# Fitting an antibody to a TrkA C-terminal domain

One leucine stands out at this site, offering its side chain for packing and its backbone for hydrogen bonds with two antibody residues. It belongs to our target, a TrkA C-terminal domain-containing protein from Asanoa.

Target: MFVERTLLPGVGASHAVTTGRRQRIGVVAHHSGQRDVILYDPDDPGRAAATVALDGREARQVAELLAGTVAVDQLDTSVWRIRVPATSPYIGRLLPRGTPEVVVVVRADRAIAPHGDLTLLAGDLLVVVGDRTAVDKLAHALG

Starting antibody Fv: VH: EVQLVESGGGLIQPGGSLRLSCAASGITLSDYFMTWVRQAPGKGLEWVSVILLNGYTLYADSVKGRFTISRDNSKNTLYLQMSSLRAEDTAVYYCARTTVVFTILVWGQGTTVTVSS VL: DIQLTQSPSFLSASVGDRVTITCRASQGIEGLLAWYQQKPGKAPNLLIYAASRLKSGVPSRFSGSGSGTEFTLTISSLQPEDFATYYCQQYYELPVTFGQGTKLEIK

Structure prediction before any mutation:
Amino acid sequence: MFVERTLLPGVGASHAVTTGRRQRIGVVAHHSGQRDVILYDPDDPGRAAATVALDGREARQVAELLAGTVAVDQLDTSVWRIRVPATSPYIGRLLPRGTPEVVVVVRADRAIAPHGDLTLLAGDLLVVVGDRTAVDKLAHALG
Amino acid sequence: EVQLVESGGGLIQPGGSLRLSCAASGITLSDYFMTWVRQAPGKGLEWVSVILLNGYTLYADSVKGRFTISRDNSKNTLYLQMSSLRAEDTAVYYCARTTVVFTILVWGQGTTVTVSS
Amino acid sequence: DIQLTQSPSFLSASVGDRVTITCRASQGIEGLLAWYQQKPGKAPNLLIYAASRLKSGVPSRFSGSGSGTEFTLTISSLQPEDFATYYCQQYYELPVTFGQGTKLEIK
């Protein structure tokens, strides 16, 4: 695999990724957060065979799927699992109160009951109860 | 068979305007980053402008505000609208298709623009 | 803008010679350098990209090396069809820029 990159001042950066199987993917990363993902025709290395435009949220979701680390996972109708990312602004802060309700923190493969002095750490898994809208808001805030 | 054929060059006075066209065959232009590169007589190559897949355009400082790159997908044609032309714009203008990282894979035949009193 | 300076600007050589053309960048460009060959009255053709990778169909007598600010194009044994002008191009950032060219003539 090798990556070529061209800086686009005022716009962002354009990338060409050549995989070990000699397939090629383009990514145009805009400063706005938008990502254009390009699949190249293997028989014409300059031709975009397919292009997908992703906004910043969609790009993060796709990146998590590709990396195998889904940040939010639905366990049941009202039960969800949310990962606290290493870059979260909530690291070192107390557990969020309210909706969605945090009912278990999984840390270092141990289930910890939430209590008033428990602070969030990177990699914590929050098991929460709530609807999808509330869960999405909390996941977004956690970063 | 991929072909890029430029046209619209000619002799023009300083301050004048011209529109260059680049007709493509064998490819669909909207599948590529498309660019213009020029070469002044006896001199090297200068990048002029690019249009990205999503329609964003970028320009060299020497032409910014005077030149406009565009494409008409229904005609499979790339354009360079040039205005406020100067003697230093005299060159052979090539349209070209590039990779997304601006290595140039296919060049057109070129069209000559001469800006002279 | 990133300036590229080629050395020499002019080179006279015989068929069978080994020649080296250098390209120096005004700042680090990693390995994001391409080489083009241009014959009189024709558009340039890509020879090498990513400093050292040959474009498909380019003869193996052409090779490239370098990274950072210093790059070379080498032709190991000149053929009659190799007499042309050679340009380097950086694609580290827009505006992409070209060297001033090296004209290779027969001695």

All structures and outcomes here are computed predictions, not laboratory measurements. Numbering is sequential along each chain. Binder residues are marked heavy-chain or light-chain, and the rest are the target's. The baseline is the best design so far.

## Step 1

Problem: If the starting design acquires heavy-chain Val100→His/Leu105→Tyr and light-chain Glu93→Ile, which way does binding move?

Solution: Upward, by prediction, so all three enter the baseline. In CDR-H3, histidine keeps valine's contacts, packs more widely and hydrogen-bonds to Tyr40 and the His15 backbone. Tyrosine rests on Pro45, which leucine only grazed, and the CDR-L3 isoleucine covers Pro9 as well as Leu7. Fuller packing may explain the shared gain.

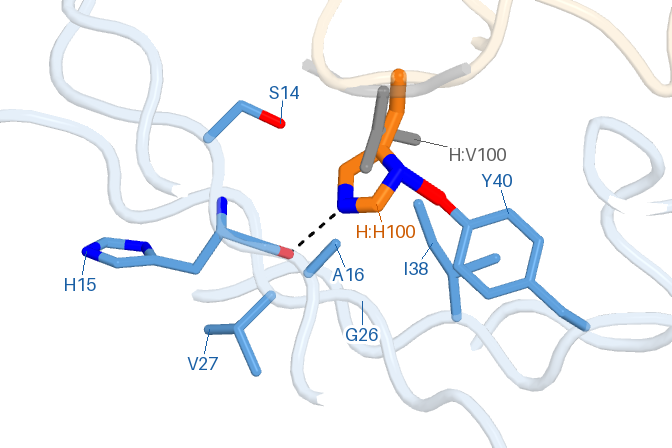
Heavy-chain Val100→His, old side chain gray and new orange, with target residues including His15, Ile38 and Tyr40 in blue. The close-ups each come from a single predicted structure, whose polar contacts are dashed; the text goes by what most predictions agree on, which may be fewer bonds.

## Step 2

Problem: Is heavy-chain Asp31→Met/Val101→Lys likely to hurt the interaction?

Solution: Yes, the predicted loss is large, and the baseline stays. Methionine forfeits the CDR-H1 salt bridge with Arg47. Lysine gains one with Glu4 but gives up valine's backbone hydrogen bond to Thr6 and its packing on Thr6, Ser14, His15 and Ala16. The new charge pair apparently cannot repay these losses.

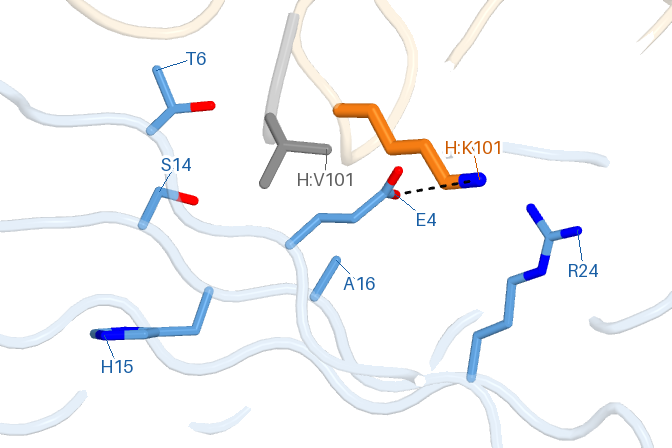
Heavy-chain Val101→Lys near target Glu4, Thr6 and Ala16.

## Step 3

Problem: Does heavy-chain Tyr105→Ile with light-chain Ile93→Lys make a weaker or stronger partner?

Solution: Weaker, as modelled, so neither is kept. Isoleucine loses tyrosine's packing on Pro45. Lysine still touches Leu7 and Pro9 but brings a charge beside these nonpolar residues. Either edit could be responsible.

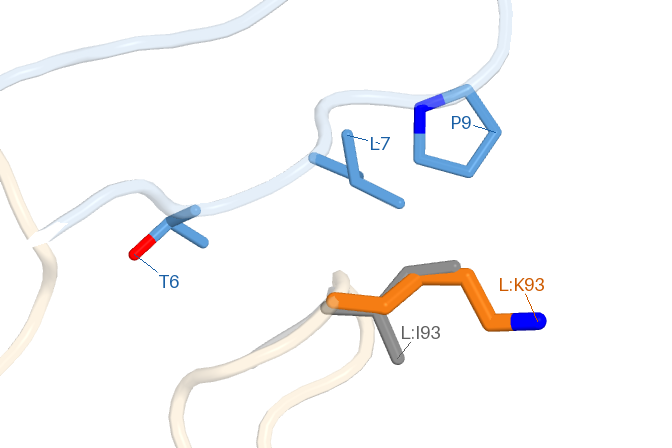
Light-chain Ile93→Lys near target Thr6, Leu7 and Pro9.

## Step 4

Problem: How does heavy-chain His100→Pro/Val101→Thr change affinity?

Solution: Predicted affinity is about the same, and the baseline stands. Packing at these positions shrinks to Tyr40 and Glu4, yet their backbone hydrogen bonds to Ser14 and Thr6 survive. Those bonds may matter more than broad side-chain contact.

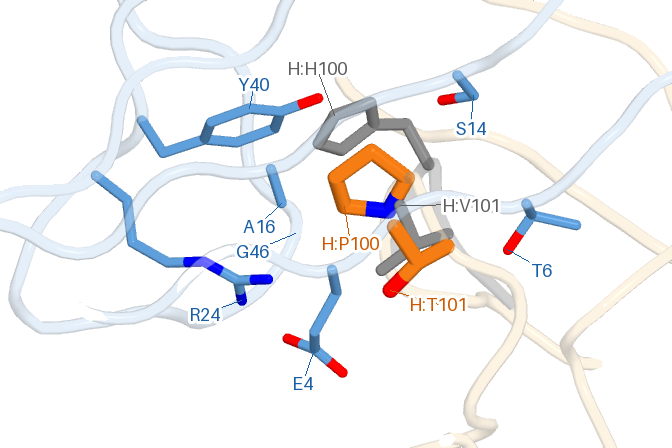
Heavy-chain His100→Pro/Val101→Thr near target Glu4, Thr6, Ser14 and Tyr40.

## Step 5

Problem: Suppose the baseline acquires heavy-chain Tyr105→Trp and light-chain Tyr91→Asn/Ile93→Lys. Where does binding go?

Solution: Downward, in the prediction, so the edits are dropped. Tryptophan and lysine preserve their positions' contacts, while asparagine loses the CDR-L3 tyrosine's packing and hydrogen bond with Glu4. Its shorter reach is a plausible cause, though not an isolated one.

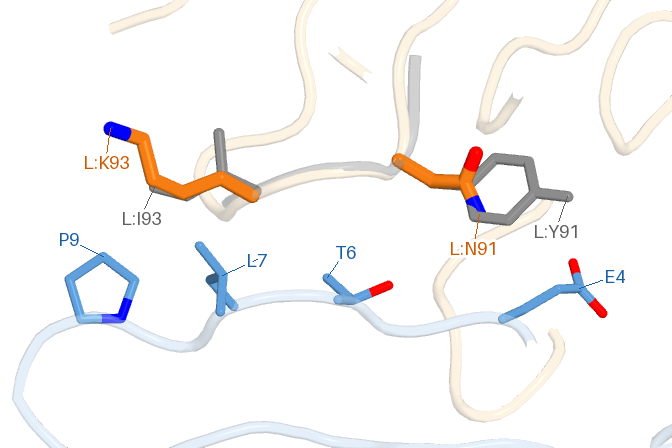
Light-chain Tyr91→Asn/Ile93→Lys near target Glu4, Leu7 and Pro9.

## Step 6

Problem: Would heavy-chain Phe102→Trp with light-chain Ile93→His harm the interaction?

Solution: Yes, it is expected to, and the baseline stays. The new histidine retains Leu7 and Pro9. Tryptophan keeps Thr6 and Leu8 and adds a hydrogen bond to Ser14, but heavy-chain His100 loses its bonds to Ser14 and His15. The larger ring may displace its CDR-H3 neighbor.

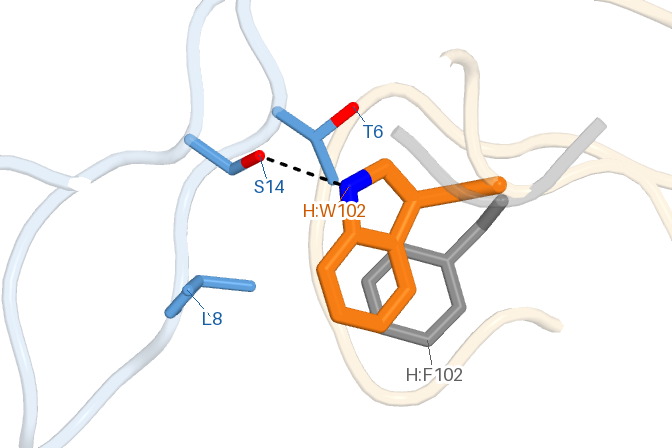
Heavy-chain Phe102→Trp near target Thr6, Leu8 and Ser14.

## Step 7

Problem: Is the variant with heavy-chain Tyr56→Thr and light-chain Arg53→Asn/Leu94→Trp a weaker or stronger partner?

Solution: Stronger, by prediction, and it becomes the baseline. In CDR-H2, threonine meets Val11, whereas tyrosine only brushed His30. Asparagine keeps the CDR-L2 contact with Phe2, and tryptophan keeps the backbone pairing with Leu7 and packing on Leu8. Such similar contacts do not clearly explain the gain.

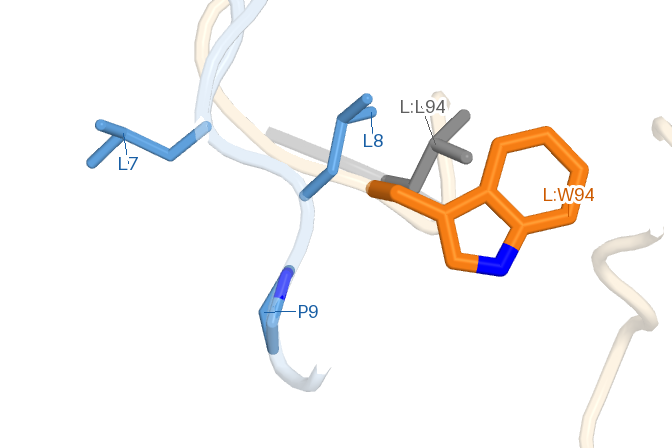
Light-chain Leu94→Trp near target Leu7, Leu8 and Pro9.

## Step 8

Problem: What do heavy-chain Asp31→Ile/Val101→Tyr and light-chain Ile93→Leu do to affinity?

Solution: They lower computed affinity and are set aside. Isoleucine touches Thr51 but loses the Arg47 salt bridge and Ala48 backbone bond. Tyrosine reaches Arg24, Tyr40 and Pro45 while surrendering the Thr6 backbone bond. Leucine's contacts match the baseline's. The lost anchors probably outweigh the new contacts.

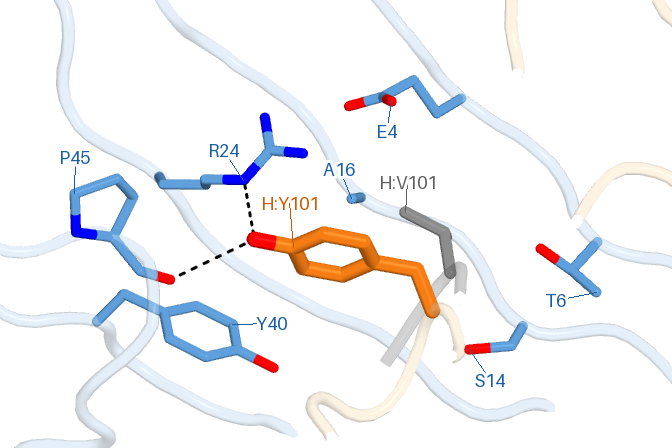
Heavy-chain Val101→Tyr near target Thr6, Arg24, Tyr40 and Pro45.

## Step 9

Problem: With heavy-chain Asn54→Leu/Tyr105→Gly and light-chain Ile93→Leu, which direction does binding take?

Solution: Sharply downward, as modelled, so the baseline holds. Glycine has no side chain to cover Pro45, and heavy-chain His100 and heavy-chain Val101 both shed packing, suggesting a looser CDR-H3. The CDR-H2 leucine gains contacts, although one sets it against charged Asp36. The light-chain leucine retains Leu7 and Pro9.

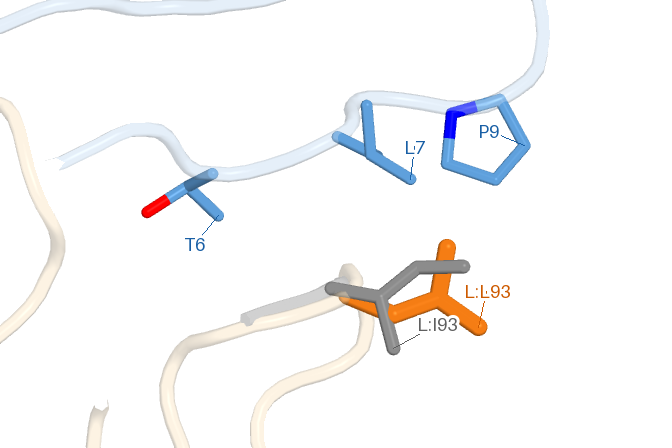
Light-chain Ile93→Leu near target Thr6, Leu7 and Pro9.

## Step 10

Problem: Are heavy-chain Arg97→Tyr/His100→Ser and light-chain Trp94→Met likely to hurt binding?

Solution: No, predicted binding stays about level, and the baseline is unchanged. Tyrosine replaces the Asp44 salt bridge with a hydrogen bond. Serine packs less than histidine but preserves the bonds to Ser14, His15 and Tyr40, and methionine still covers Leu8. Each seems to supply similar chemistry.

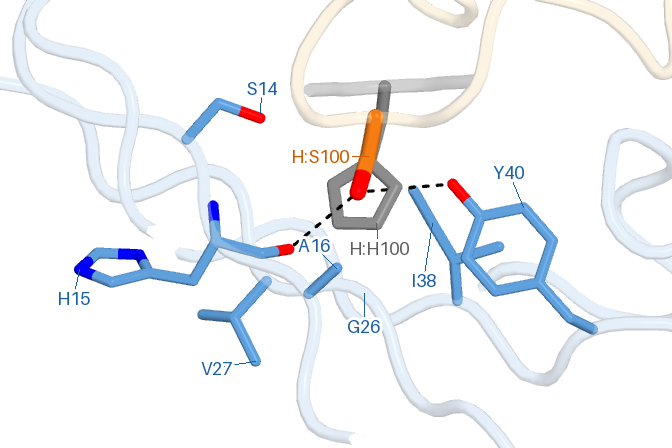
Heavy-chain His100→Ser near target Ser14, His15 and Tyr40.

## Step 11

Problem: Do heavy-chain His100→Phe/Val101→Leu and light-chain Trp94→Ala give a weaker or stronger partner?

Solution: Weaker, the prediction says, so none is kept. Phenylalanine lacks histidine's ring nitrogens and loses the hydrogen bonds to His15 and Tyr40. Leucine trades Ser14 for Glu4 and Arg5, and alanine no longer reaches Leu8. Both polar and packing losses may contribute.

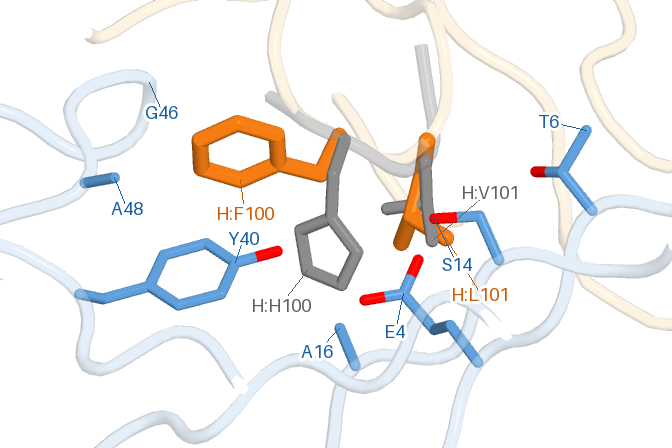
Heavy-chain His100→Phe/Val101→Leu near target Glu4, Ser14 and Tyr40.

## Step 12

Problem: How does heavy-chain Leu52→Trp with light-chain Leu32→Glu change affinity?

Solution: It raises predicted affinity, and both join the baseline. In CDR-H2, where leucine made no lasting contact, tryptophan spans Leu8, Val28 and His30. In CDR-L1, glutamate still touches Glu4, now packs against Arg5 and hydrogen-bonds to its backbone. Filling unused space and adding a polar bond could both help.

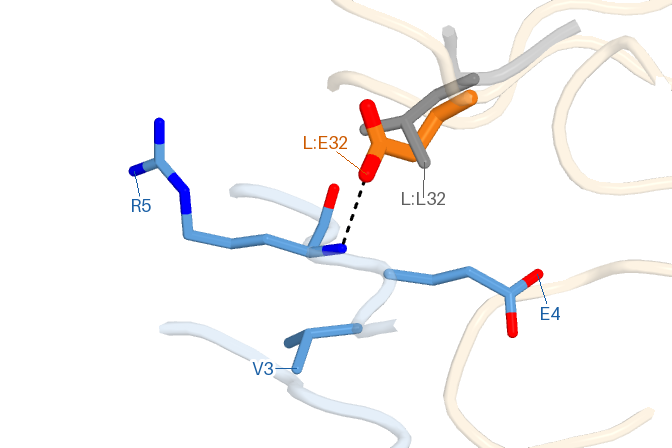
Light-chain Leu32→Glu near target Val3, Glu4 and Arg5.

## Step 13

Problem: If the baseline takes heavy-chain Arg97→Ser and light-chain Ile93→Ser, which way does binding move?

Solution: Hardly anywhere, by prediction, and the baseline remains. The short serines lose the Asp44 salt bridge and most contact with Leu7 and Pro9. These interactions appear dispensable in this design.

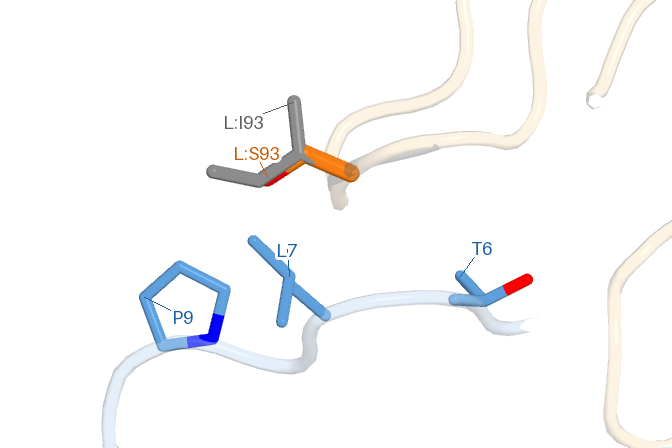
Light-chain Ile93→Ser near target Thr6, Leu7 and Pro9.

## Step 14

Problem: Would heavy-chain Tyr32→Phe/Val101→Tyr and light-chain Tyr92→Thr hurt the interaction?

Solution: Yes, modelled binding falls, and the edits are discarded. Without a hydroxyl, the CDR-H1 phenylalanine cannot hydrogen-bond to Asp44. The new tyrosine again trades Thr6 for Arg24, while heavy-chain Tyr105 loses its own Arg24 bond. Threonine keeps only the backbone pairing with Leu7, and light-chain Glu30 loses its Arg5 salt bridge. No single cause can be separated out.

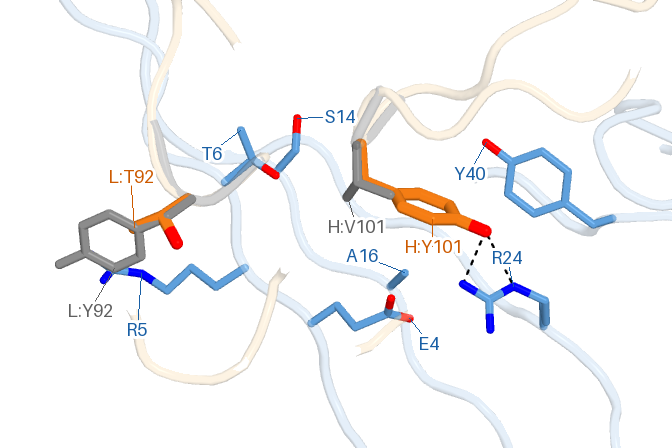
Heavy-chain Val101→Tyr and light-chain Tyr92→Thr near target Arg5, Thr6 and Arg24.

## What the target wants

The best design comes from step 12 and carries heavy-chain Leu52→Trp/Tyr56→Thr/Val100→His/Leu105→Tyr and light-chain Leu32→Glu/Arg53→Asn/Glu93→Ile/Leu94→Trp. It is predicted to bind far better than the start, with moderate confidence in the modelled interface.

Final design: VH: EVQLVESGGGLIQPGGSLRLSCAASGITLSDYFMTWVRQAPGKGLEWVSVIWLNGTTLYADSVKGRFTISRDNSKNTLYLQMSSLRAEDTAVYYCARTTHVFTIYVWGQGTTVTVSS VL: DIQLTQSPSFLSASVGDRVTITCRASQGIEGELAWYQQKPGKAPNLLIYAASNLKSGVPSRFSGSGSGTEFTLTISSLQPEDFATYYCQQYYIWPVTFGQGTKLEIK

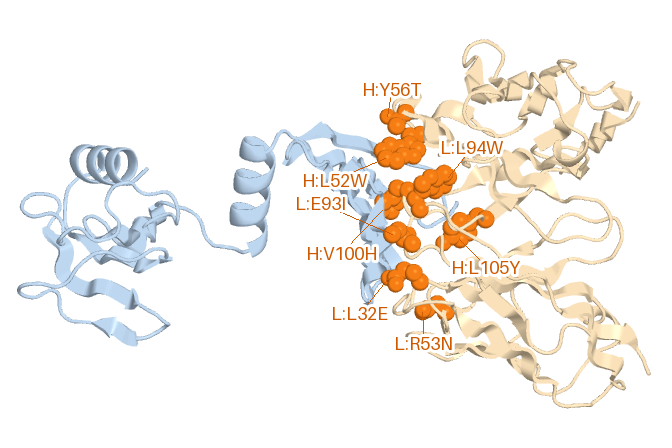
The final complex, target pale blue and binder pale orange, with side chains that differ from the start as orange spheres.

Because edits always come in groups, preferences at single positions are inferences. The predictions favor preserving backbone hydrogen bonds from CDR-H3 to Thr6 and Ser14, and from CDR-L3 to Thr6 and Leu7. Heavy-chain 101 suits a small branched residue, valine or threonine. Heavy-chain 100 suits histidine and tolerates serine or proline.

Around this core, they favor aromatic cover: tryptophans at heavy-chain 52 and light-chain 94 and phenylalanine at heavy-chain 102 around Leu8, heavy-chain Tyr105 on Pro45, and light-chain Tyr92 on Leu7. Charged target residues suit polar partners: heavy-chain Asp31 for Arg47, heavy-chain Tyr32 for Asp44, light-chain Tyr91 for Glu4, and light-chain glutamates 30 and 32 for Arg5.

The predictions disfavor designs that put long or bulky residues at heavy-chain 101, enlarge heavy-chain Phe102, or replace heavy-chain Asp31 or heavy-chain Tyr105. Above all, they advise against gaining a side-chain contact at the cost of a backbone hydrogen bond.